Antibody variants against a Campylobacterota gamma-glutamylcyclotransferase

The target was gamma-glutamylcyclotransferase from Campylobacterota, possibly a single domain of it: MRKEYLFVYGTLKRDFNHPMHKILEKYALFAGEGFVYGKLYKISWYPGLKLSLHKKDKVYGEVYLLKNPKKVFEILDRYEECSKRFSVKEYKRVKIYISTPRIKLKGWIYKYIKKTSANLRINSGVF

The starting antibody Fv, numbered sequentially along each chain, was: VH: QVQLVQSGAEVKKPGASVKVSCKASGYTQTFFYMHWVRQAPGQGLEWIGKIFFENGSTHFNQKFEDRATLTVDRSTSTVYMELSSLRSEDTAVYYCAKEENGALAYWGQGTTVTVSS VL: DIQMTQSPSSLSASVGDRVTITCRTSGNVNNLVAWYQQKPGKAPKLLIYNAKNLQDAVPSRFSGSGSGTDYTLTISSLQPEDFATYYCQHGRRRPYTFGGGTKVEIK

In silico complex, binder last:
């Protein structure tokens, strides 16, 4: 069986305690801390990530090993679409390299696909 | 190899503040949490909060949020915990601990804080 | 808050005995359970992380098991250096609470 990983950097993190985190409780295992190369922005009460090729740009988050990837993505993909005003898609799920303390691994993230403003950047890379 | 060395014992009066330091060495990368845990005499372990070493982001046990402050000085590899408005029930050994894999893998030696009138 | 109910609070055992300590959680902690050993006057030492993974340099007589809300630390053959107090801790969400401890004493 192929291992599938999800990187979360915003409201799905364990300490944020958003109700949708219950999907990760049921269908995933926490696999540690990590980061991806990107810029983090405040969108509203939730953040958005833009990928970056610059090694100085880091977004920190949590890595989850998915026990049931199809179920998780069925729910989370719908959540990312249905919870937005005007039925406008704001996120796209992509597979990228995630840096962890021990290894790099290939896993999924929800990157923000709308325009962002530099003055809304979260420079710490931590939501 | 990771080592955490804490500042020495403190004796304080009620209402005072205490600041405990924790100097880290032997780590290879900076994206980790440092936690603070205390143990009152004859009691179990109580989680206080954590700080992200790389950028100083903090998270607290709500019980301590109004009185605890965590800071990091990356130039000296030192994390600080300050607890204000001390009471006798704050008498405890205070530990710093470095997280790995979601658990507290490395611990400081502890700092005894005694609060007495 | 997620509570960690650890049992027993103390036990007496002989060298060579199999020792079992349990933690029950008030909510699902998704295998984010750690076990620590503490000797008097010393800091805790990590034994097990993620419910069943042995920390580096910890003897193989220590093992962890469980899932959901029920977790167990087992010492397969107790050694003289294993007389200590043992704590479980969850890492699911803050506060990351500890169990009340289990003191393992010589019989």
């Amino acid at each position: 069986m192929r291992k599938e990983y999800l990187f979360v950097y915003g409201t799905l993190k364990r300490d944020f305690n958003h109700p949708m985190h219950k999907i990760l409780e049921k269908y995933a295992l926490f696999a540690g801390e990590g980061f991806v190369y990107g810029k983090l922005y405040k969108i509203s009460w939730y953040p958005g990530l833009k990928l970056s090729l610059h090694k100085k740009d880091k977004v920190y988050g949590e890595v989850y090993l998915l026990k049931n990837p199809k179920k998780v993505f069925e729910i989370l993909d719908r959540y990312e679409e249905c919870s937005k005003r005007f039925s406008v898609k704001e996120y796209k799920r992509v597979k990228i390299y995630i840096s962890t303390p021990r290894i790099k691994l290939k896993g999924w993230i929800y990157k923000y696909i709308k325009k962002t403003s530099a003055n809304l950047r979260i420079n710490s890379g931590v939501f | 190899q990771v080592q955490l060395v804490q500042s020495g014992a403190e004796v304080k009066k009620p209402g005072a503040s205490v600041k405990v330091s924790c100097k880290a060495s032997g780590y290879t990368q900076t994206f980790f949490y440092m936690h603070w845990v205390r143990q009152a005499p004859g009691q179990g372990l109580e989680w206080i909060g954590k700080i992200f070493f790389e950028n100083g982001s903090t998270h607290f046990n709500q019980k301590f949020e109004d009185r605890a402050t965590l800071t990091v000085d990356r130039s000296t590899s030192t994390v600080y915990m300050e607890l204000s408005s001390l009471r006798s029930e704050d008498t405890a050994v205070y530990y710093c601990a470095k997280e790995e894999n979601g658990a507290l893998a490395y611990w400081g030696q502890g700092t005894t804080v005694t609060v007495s009138s | 808050d997620i509570q960690m109910t650890q049992s027993p609070s103390s036990l007496s055992a002989s060298v060579g005995d199999r020792v079992t300590i349990t933690c029950r959680t008030s909510g699902n902690v998704n295998n984010l359970v750690a076990w620590y050993q503490q000797k008097p006057g010393k800091a805790p030492k990590l034994l097990i992380y993620n419910a069943k993974n042995l920390q580096d340099a910890v003897p193989s007589r220590f093992s962890g098991s469980g899932s959901g809300t029920d977790y167990t630390l087992t010492i397969s053959s107790l050694q003289p250096e294993d007389f200590a107090t043992y704590y479980c801790q969850h890492g699911r969400r803050r506060p990351y609470t500890f169990g009340g401890g289990t003191k393992v004493e010589i019989k």

All structures and outcomes here were computed, and none was confirmed by experiment.

The first variant changed VL Tyr96 to Asp in CDR-L3, where the tyrosine hydrogen-bonded to target Asp15. Applied to the starting design, the mutation was predicted to strongly disfavor binding. No reliable bound arrangement emerged. A carboxylate beside Asp15 would replace a hydrogen-bond donor with a like charge, so repulsion was a plausible cause.

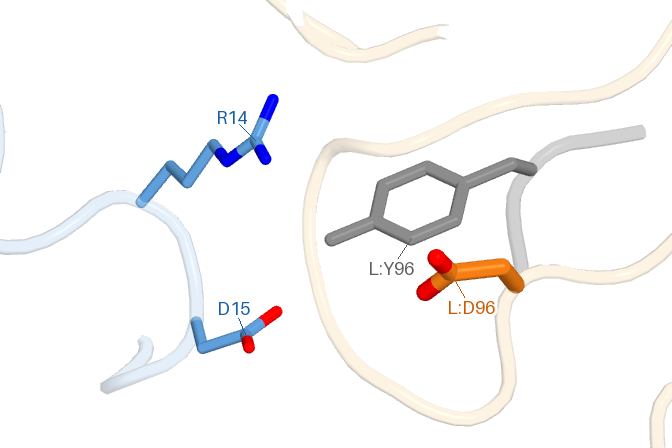
VL Tyr96 to Asp near target Arg14 and Asp15, with the old side chain gray, the new one orange and target residues blue. Only one of the repeated predictions is pictured each time, with dashes for its possible hydrogen bonds; the description keeps to bonds found in a majority of the models.

Next came VL Arg93 to Ile in the same loop. The arginine only grazed target Arg14, Asp15 and Asn17. In short, the prediction was better binding. Isoleucine packed against Asn17, suggesting that a compact, branched side chain settled here more readily than a long, flexible, charged one. This variant became the best design so far.

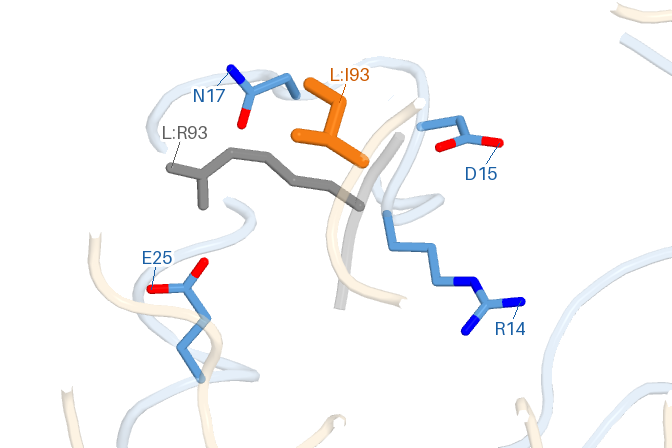
VL Arg93 to Ile with target Arg14, Asp15, Asn17 and Glu25.

In CDR-H2, VH Asn55 was changed to Asp. The asparagine hydrogen-bonded to the backbone of target Ser124. The predicted hold on the target became much looser, and the complex could not be modelled with confidence. Aspartate is nearly the same shape as asparagine, so its negative charge, right beside VH Glu54, was the likely problem. Asn55 stayed.

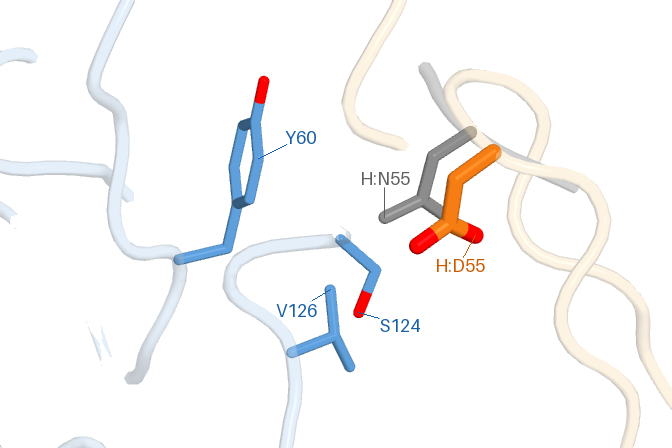
VH Asn55 to Asp with target Tyr60, Ser124 and Val126.

The next mutation was VL Ile93 to Tyr, replacing the side chain that rested on target Asn17. Applied to the best design so far, it heavily disfavored binding in the prediction. With no dependable placement of the antibody, there were no contacts to inspect. A large, rigid ring may not have fitted where isoleucine did, and Ile93 was retained.

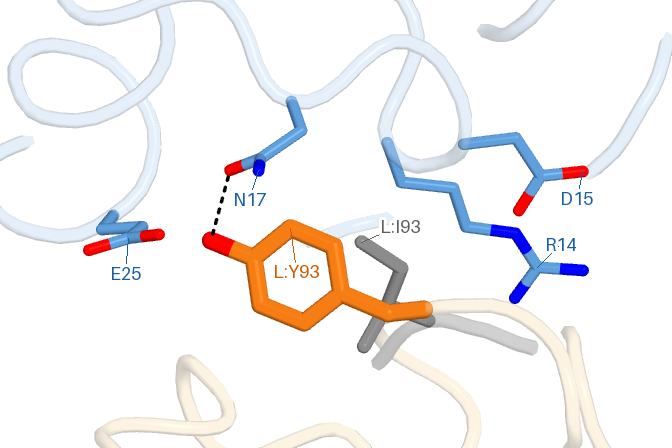
VL Ile93 to Tyr with target Arg14, Asp15, Asn17 and Glu25.

VH Asn101 to Val altered a CDR-H3 residue that made only faint contact with target Phe30, Ala31 and Gly32. The short version was much better predicted binding. Valine packed against Phe30 and Ala31, although a salt bridge between VH Glu54 and target Lys58 disappeared. This nonpolar stretch of strand probably suited a small hydrophobic side chain better than an amide, which is costly to strip of water. Val101 was carried forward.

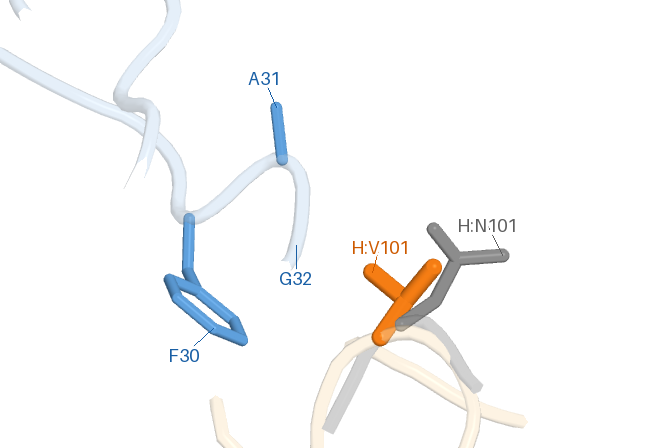
VH Asn101 to Val with target Phe30, Ala31 and Gly32.

Also in CDR-H3, VH Glu99 was changed to Arg. The glutamate formed a salt bridge with target Arg14 but lay close to the like-charged target Glu33. The effect was a far looser predicted hold, with no trustworthy model of the complex. Reversing the charge would remove the salt bridge and set a bulky cation against Arg14, which apparently outweighed any attraction to Glu33. The mutation was dropped.

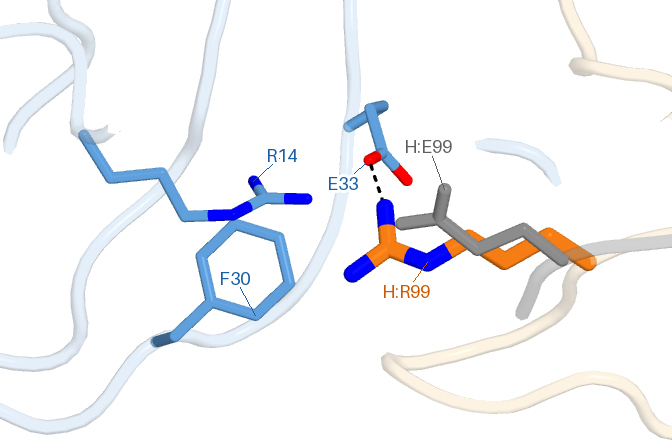
VH Glu99 to Arg with target Arg14, Phe30 and Glu33.

Another variant changed VL Arg92 to Phe in CDR-L3. The arginine hydrogen-bonded to target Asn17 and the backbone of Arg14, lay against His21 and formed a salt bridge with Glu25. Relative to the best design so far, the mutation was predicted to disfavor binding. Phenylalanine packed against Arg14, His21 and Glu25, but it could offer neither side-chain hydrogen bonds nor charge. Packing seemed a poor substitute at this polar site, and Arg92 remained.

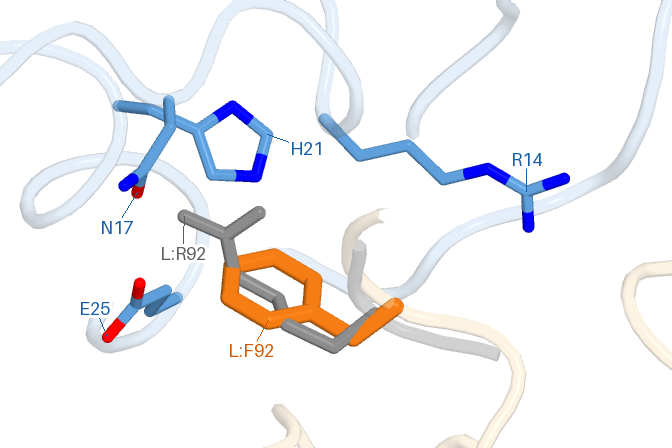
VL Arg92 to Phe with target Arg14, Asn17, His21 and Glu25.

VH Asn55 to Ala was then combined with VL Leu32 to Ile. The asparagine bonded to the backbone of target Ser124, and the leucine, in CDR-L1, packed on target Phe30. The prediction, briefly, was far better binding, and the pair became part of the best design so far. Alanine only brushed Ser124 and Val126, isoleucine still rested on Phe30, and VL Asp56 gained a salt bridge with target Arg102. The local contacts did not explain the gain, and neither mutation could be credited alone. The Ser124 hydrogen bond was dispensable here, however, which supported charge as the earlier problem with aspartate.

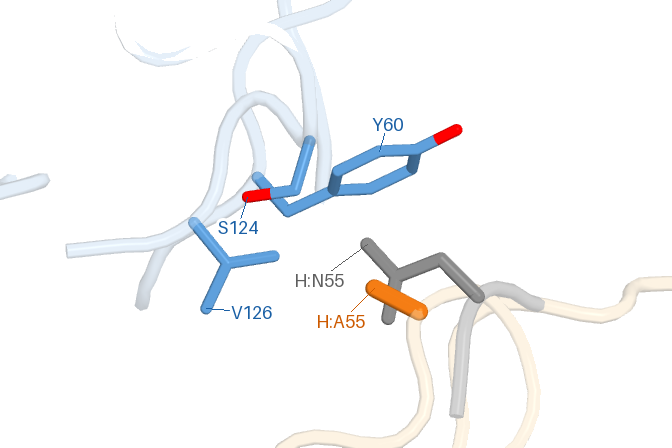
VH Asn55 to Ala with target Tyr60, Ser124 and Val126.

In CDR-H1, VH Phe31 was changed to Ile. The ring lay across target Glu33, Gly34, Phe35, Tyr60, Thr100 and Pro101. The modelled hold on the target loosened. Isoleucine reached the same residues except Glu33, but a smaller, branched side chain probably covered this broad patch less well than a flat ring. Phe31 was kept.

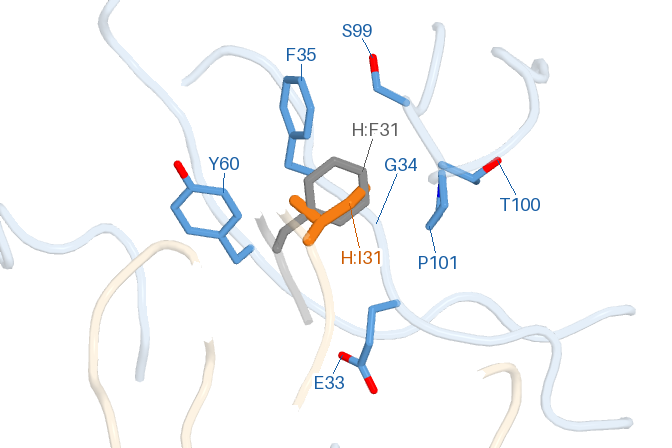
VH Phe31 to Ile with target Glu33, Gly34, Phe35, Tyr60, Ser99, Thr100 and Pro101.

VL Ile32 to Met revisited the residue that packed on target Phe30. Applied to the best design so far, it was predicted to be roughly neutral for binding. Methionine met Phe30 just as leucine and isoleucine had, suggesting that the site accepted medium-sized nonpolar side chains of different shapes. Ile32 stayed in place.

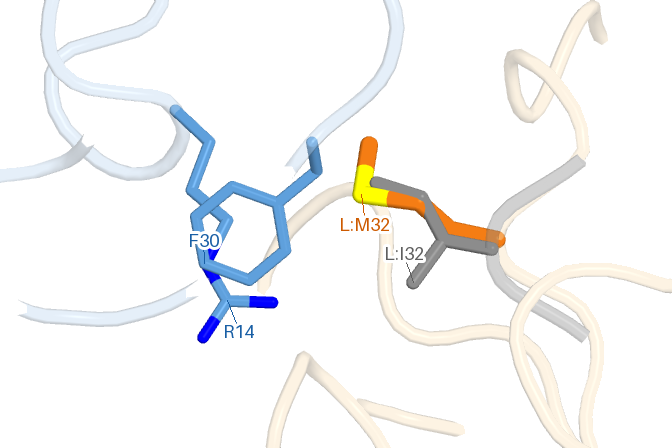
VL Ile32 to Met with target Arg14 and Phe30.

The following variant paired VL Asp56 to Glu, in CDR-L2, with VL Tyr96 to His. The aspartate formed the salt bridge with target Arg102, and the tyrosine hydrogen-bonded to target Asp15. In brief, little change in binding was expected, and the pair was not adopted. Glutamate made no lasting contact, and histidine only skimmed Arg14 and Asp15. VH His59 now packed on Asp15, while VL Arg94 ceased to. Either the lost bonds mattered little or the rearrangement compensated for them. The tolerance of histidine here also suggested that aspartate at position 96 had cost more than a hydrogen bond.

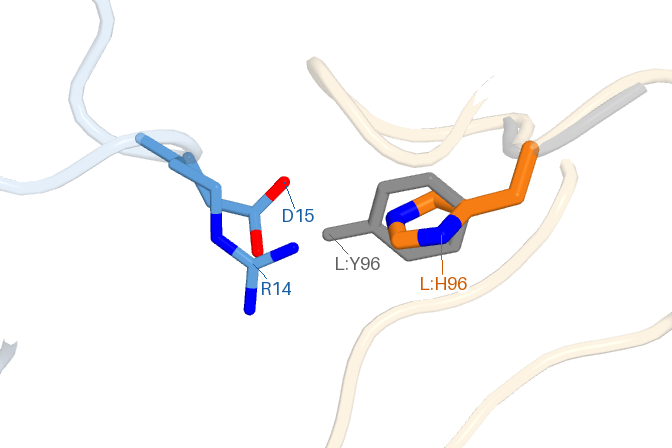
VL Tyr96 to His with target Arg14 and Asp15.

VL Arg92 to His again replaced the arginine that linked target Asn17, Glu25 and the Arg14 backbone. The predicted effect was a looser hold. Histidine packed against Glu25 and hydrogen-bonded to it, but lost the other links, and a salt bridge gained between VL Arg94 and target Asp15 did not make up the difference. Like phenylalanine, histidine probably lacked the reach and steady positive charge that this site favored. Arg92 was retained.

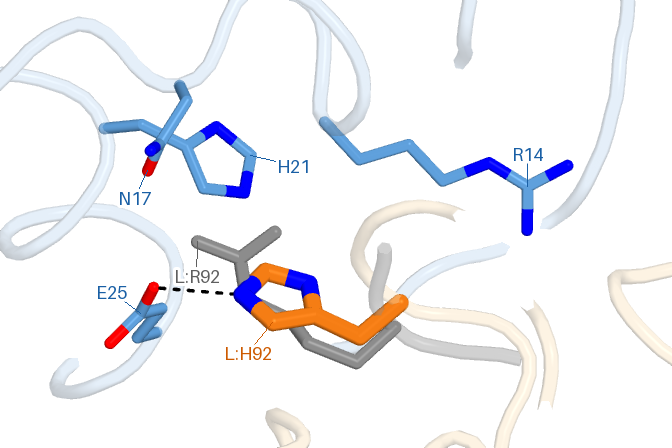
VL Arg92 to His with target Arg14, Asn17, His21 and Glu25.

VH Phe31 to His was tested together with VL Arg94 to Tyr. The phenylalanine covered the patch around target Phe35, Tyr60 and Thr100, while the arginine, in CDR-L3, packed on target Asp15 and hydrogen-bonded to it through its own backbone. Against the best design so far, the pair was computed to disfavor binding and was set aside. Histidine lost contact with Thr100, whereas tyrosine preserved the packing and the backbone bond. A smaller, more polar ring at 31, the loss of positive charge near Asp15, or both could have been responsible.

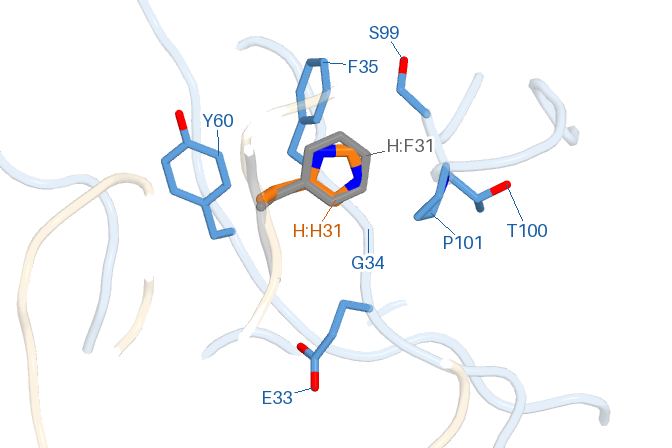
VH Phe31 to His with target Glu33, Gly34, Phe35, Tyr60, Ser99, Thr100 and Pro101.

VH Tyr33 to Gly was combined with VH Phe52 to Leu. The tyrosine, in CDR-H1, packed on target Glu33, and the phenylalanine, in CDR-H2, on target Tyr60 and Val126. The upshot was worse predicted binding, so neither mutation was kept. Glycine hardly reached Glu33, and leucine held on to Val126 but lost Tyr60. VH Lys50 switched its salt bridge from target Asp15 to Glu33, and VH Glu54 packed against target Lys58 and regained that salt bridge. These charge pairs apparently could not replace the aromatic packing, though each ring's share was unknown.

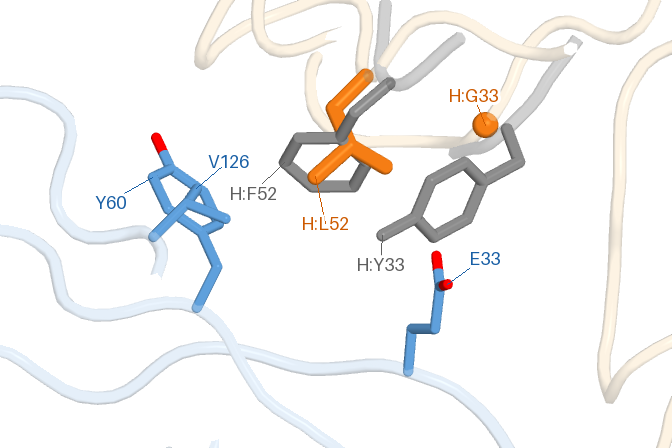
VH Tyr33 to Gly and VH Phe52 to Leu with target Glu33, Tyr60 and Val126.

The best design overall carried VH Asn55 to Ala, VH Asn101 to Val, VL Leu32 to Ile and VL Arg93 to Ile. It had a confidently modelled interface and was predicted to bind far better than the starting design.

Its sequence was: VH: QVQLVQSGAEVKKPGASVKVSCKASGYTQTFFYMHWVRQAPGQGLEWIGKIFFEAGSTHFNQKFEDRATLTVDRSTSTVYMELSSLRSEDTAVYYCAKEEVGALAYWGQGTTVTVSS VL: DIQMTQSPSSLSASVGDRVTITCRTSGNVNNIVAWYQQKPGKAPKLLIYNAKNLQDAVPSRFSGSGSGTDYTLTISSLQPEDFATYYCQHGRIRPYTFGGGTKVEIK

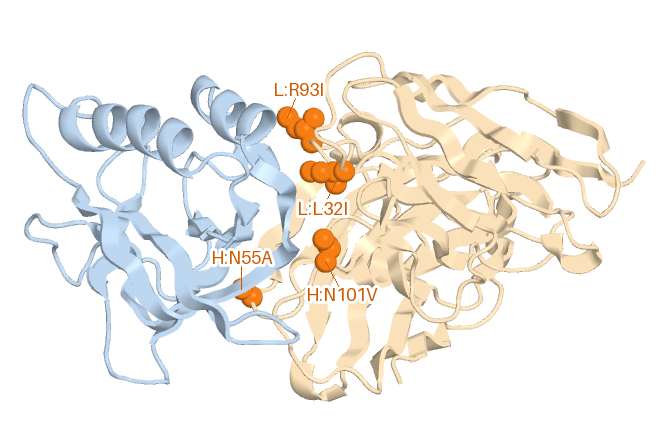
The whole final complex, with the target pale blue, the binder pale orange and side chains that differ from the start as orange spheres.

Around target Arg14, Asp15 and Glu25, the predictions favored complementary charge and hydrogen bonding: an acid at VH 99, a long, positive donor at VL 92 and an uncharged polar ring at VL 96. Against the target surface from Phe30 to Gly32, they favored valine at VH 101 and a medium nonpolar residue at VL 32, while Asn17 suited isoleucine at VL 93. The neighboring surface around Glu33, Phe35 and Tyr60 favored phenylalanine at VH 31 and, on joint evidence only, aromatic rings at VH 33 and 52. A small neutral residue sufficed at VH 55.

The predictions argued most strongly against aspartate at VL 96 or VH 55, arginine at VH 99 and tyrosine at VL 93. They also disfavored trading VL Arg92 for a ring or shrinking the aromatic side chains that VH laid against the target.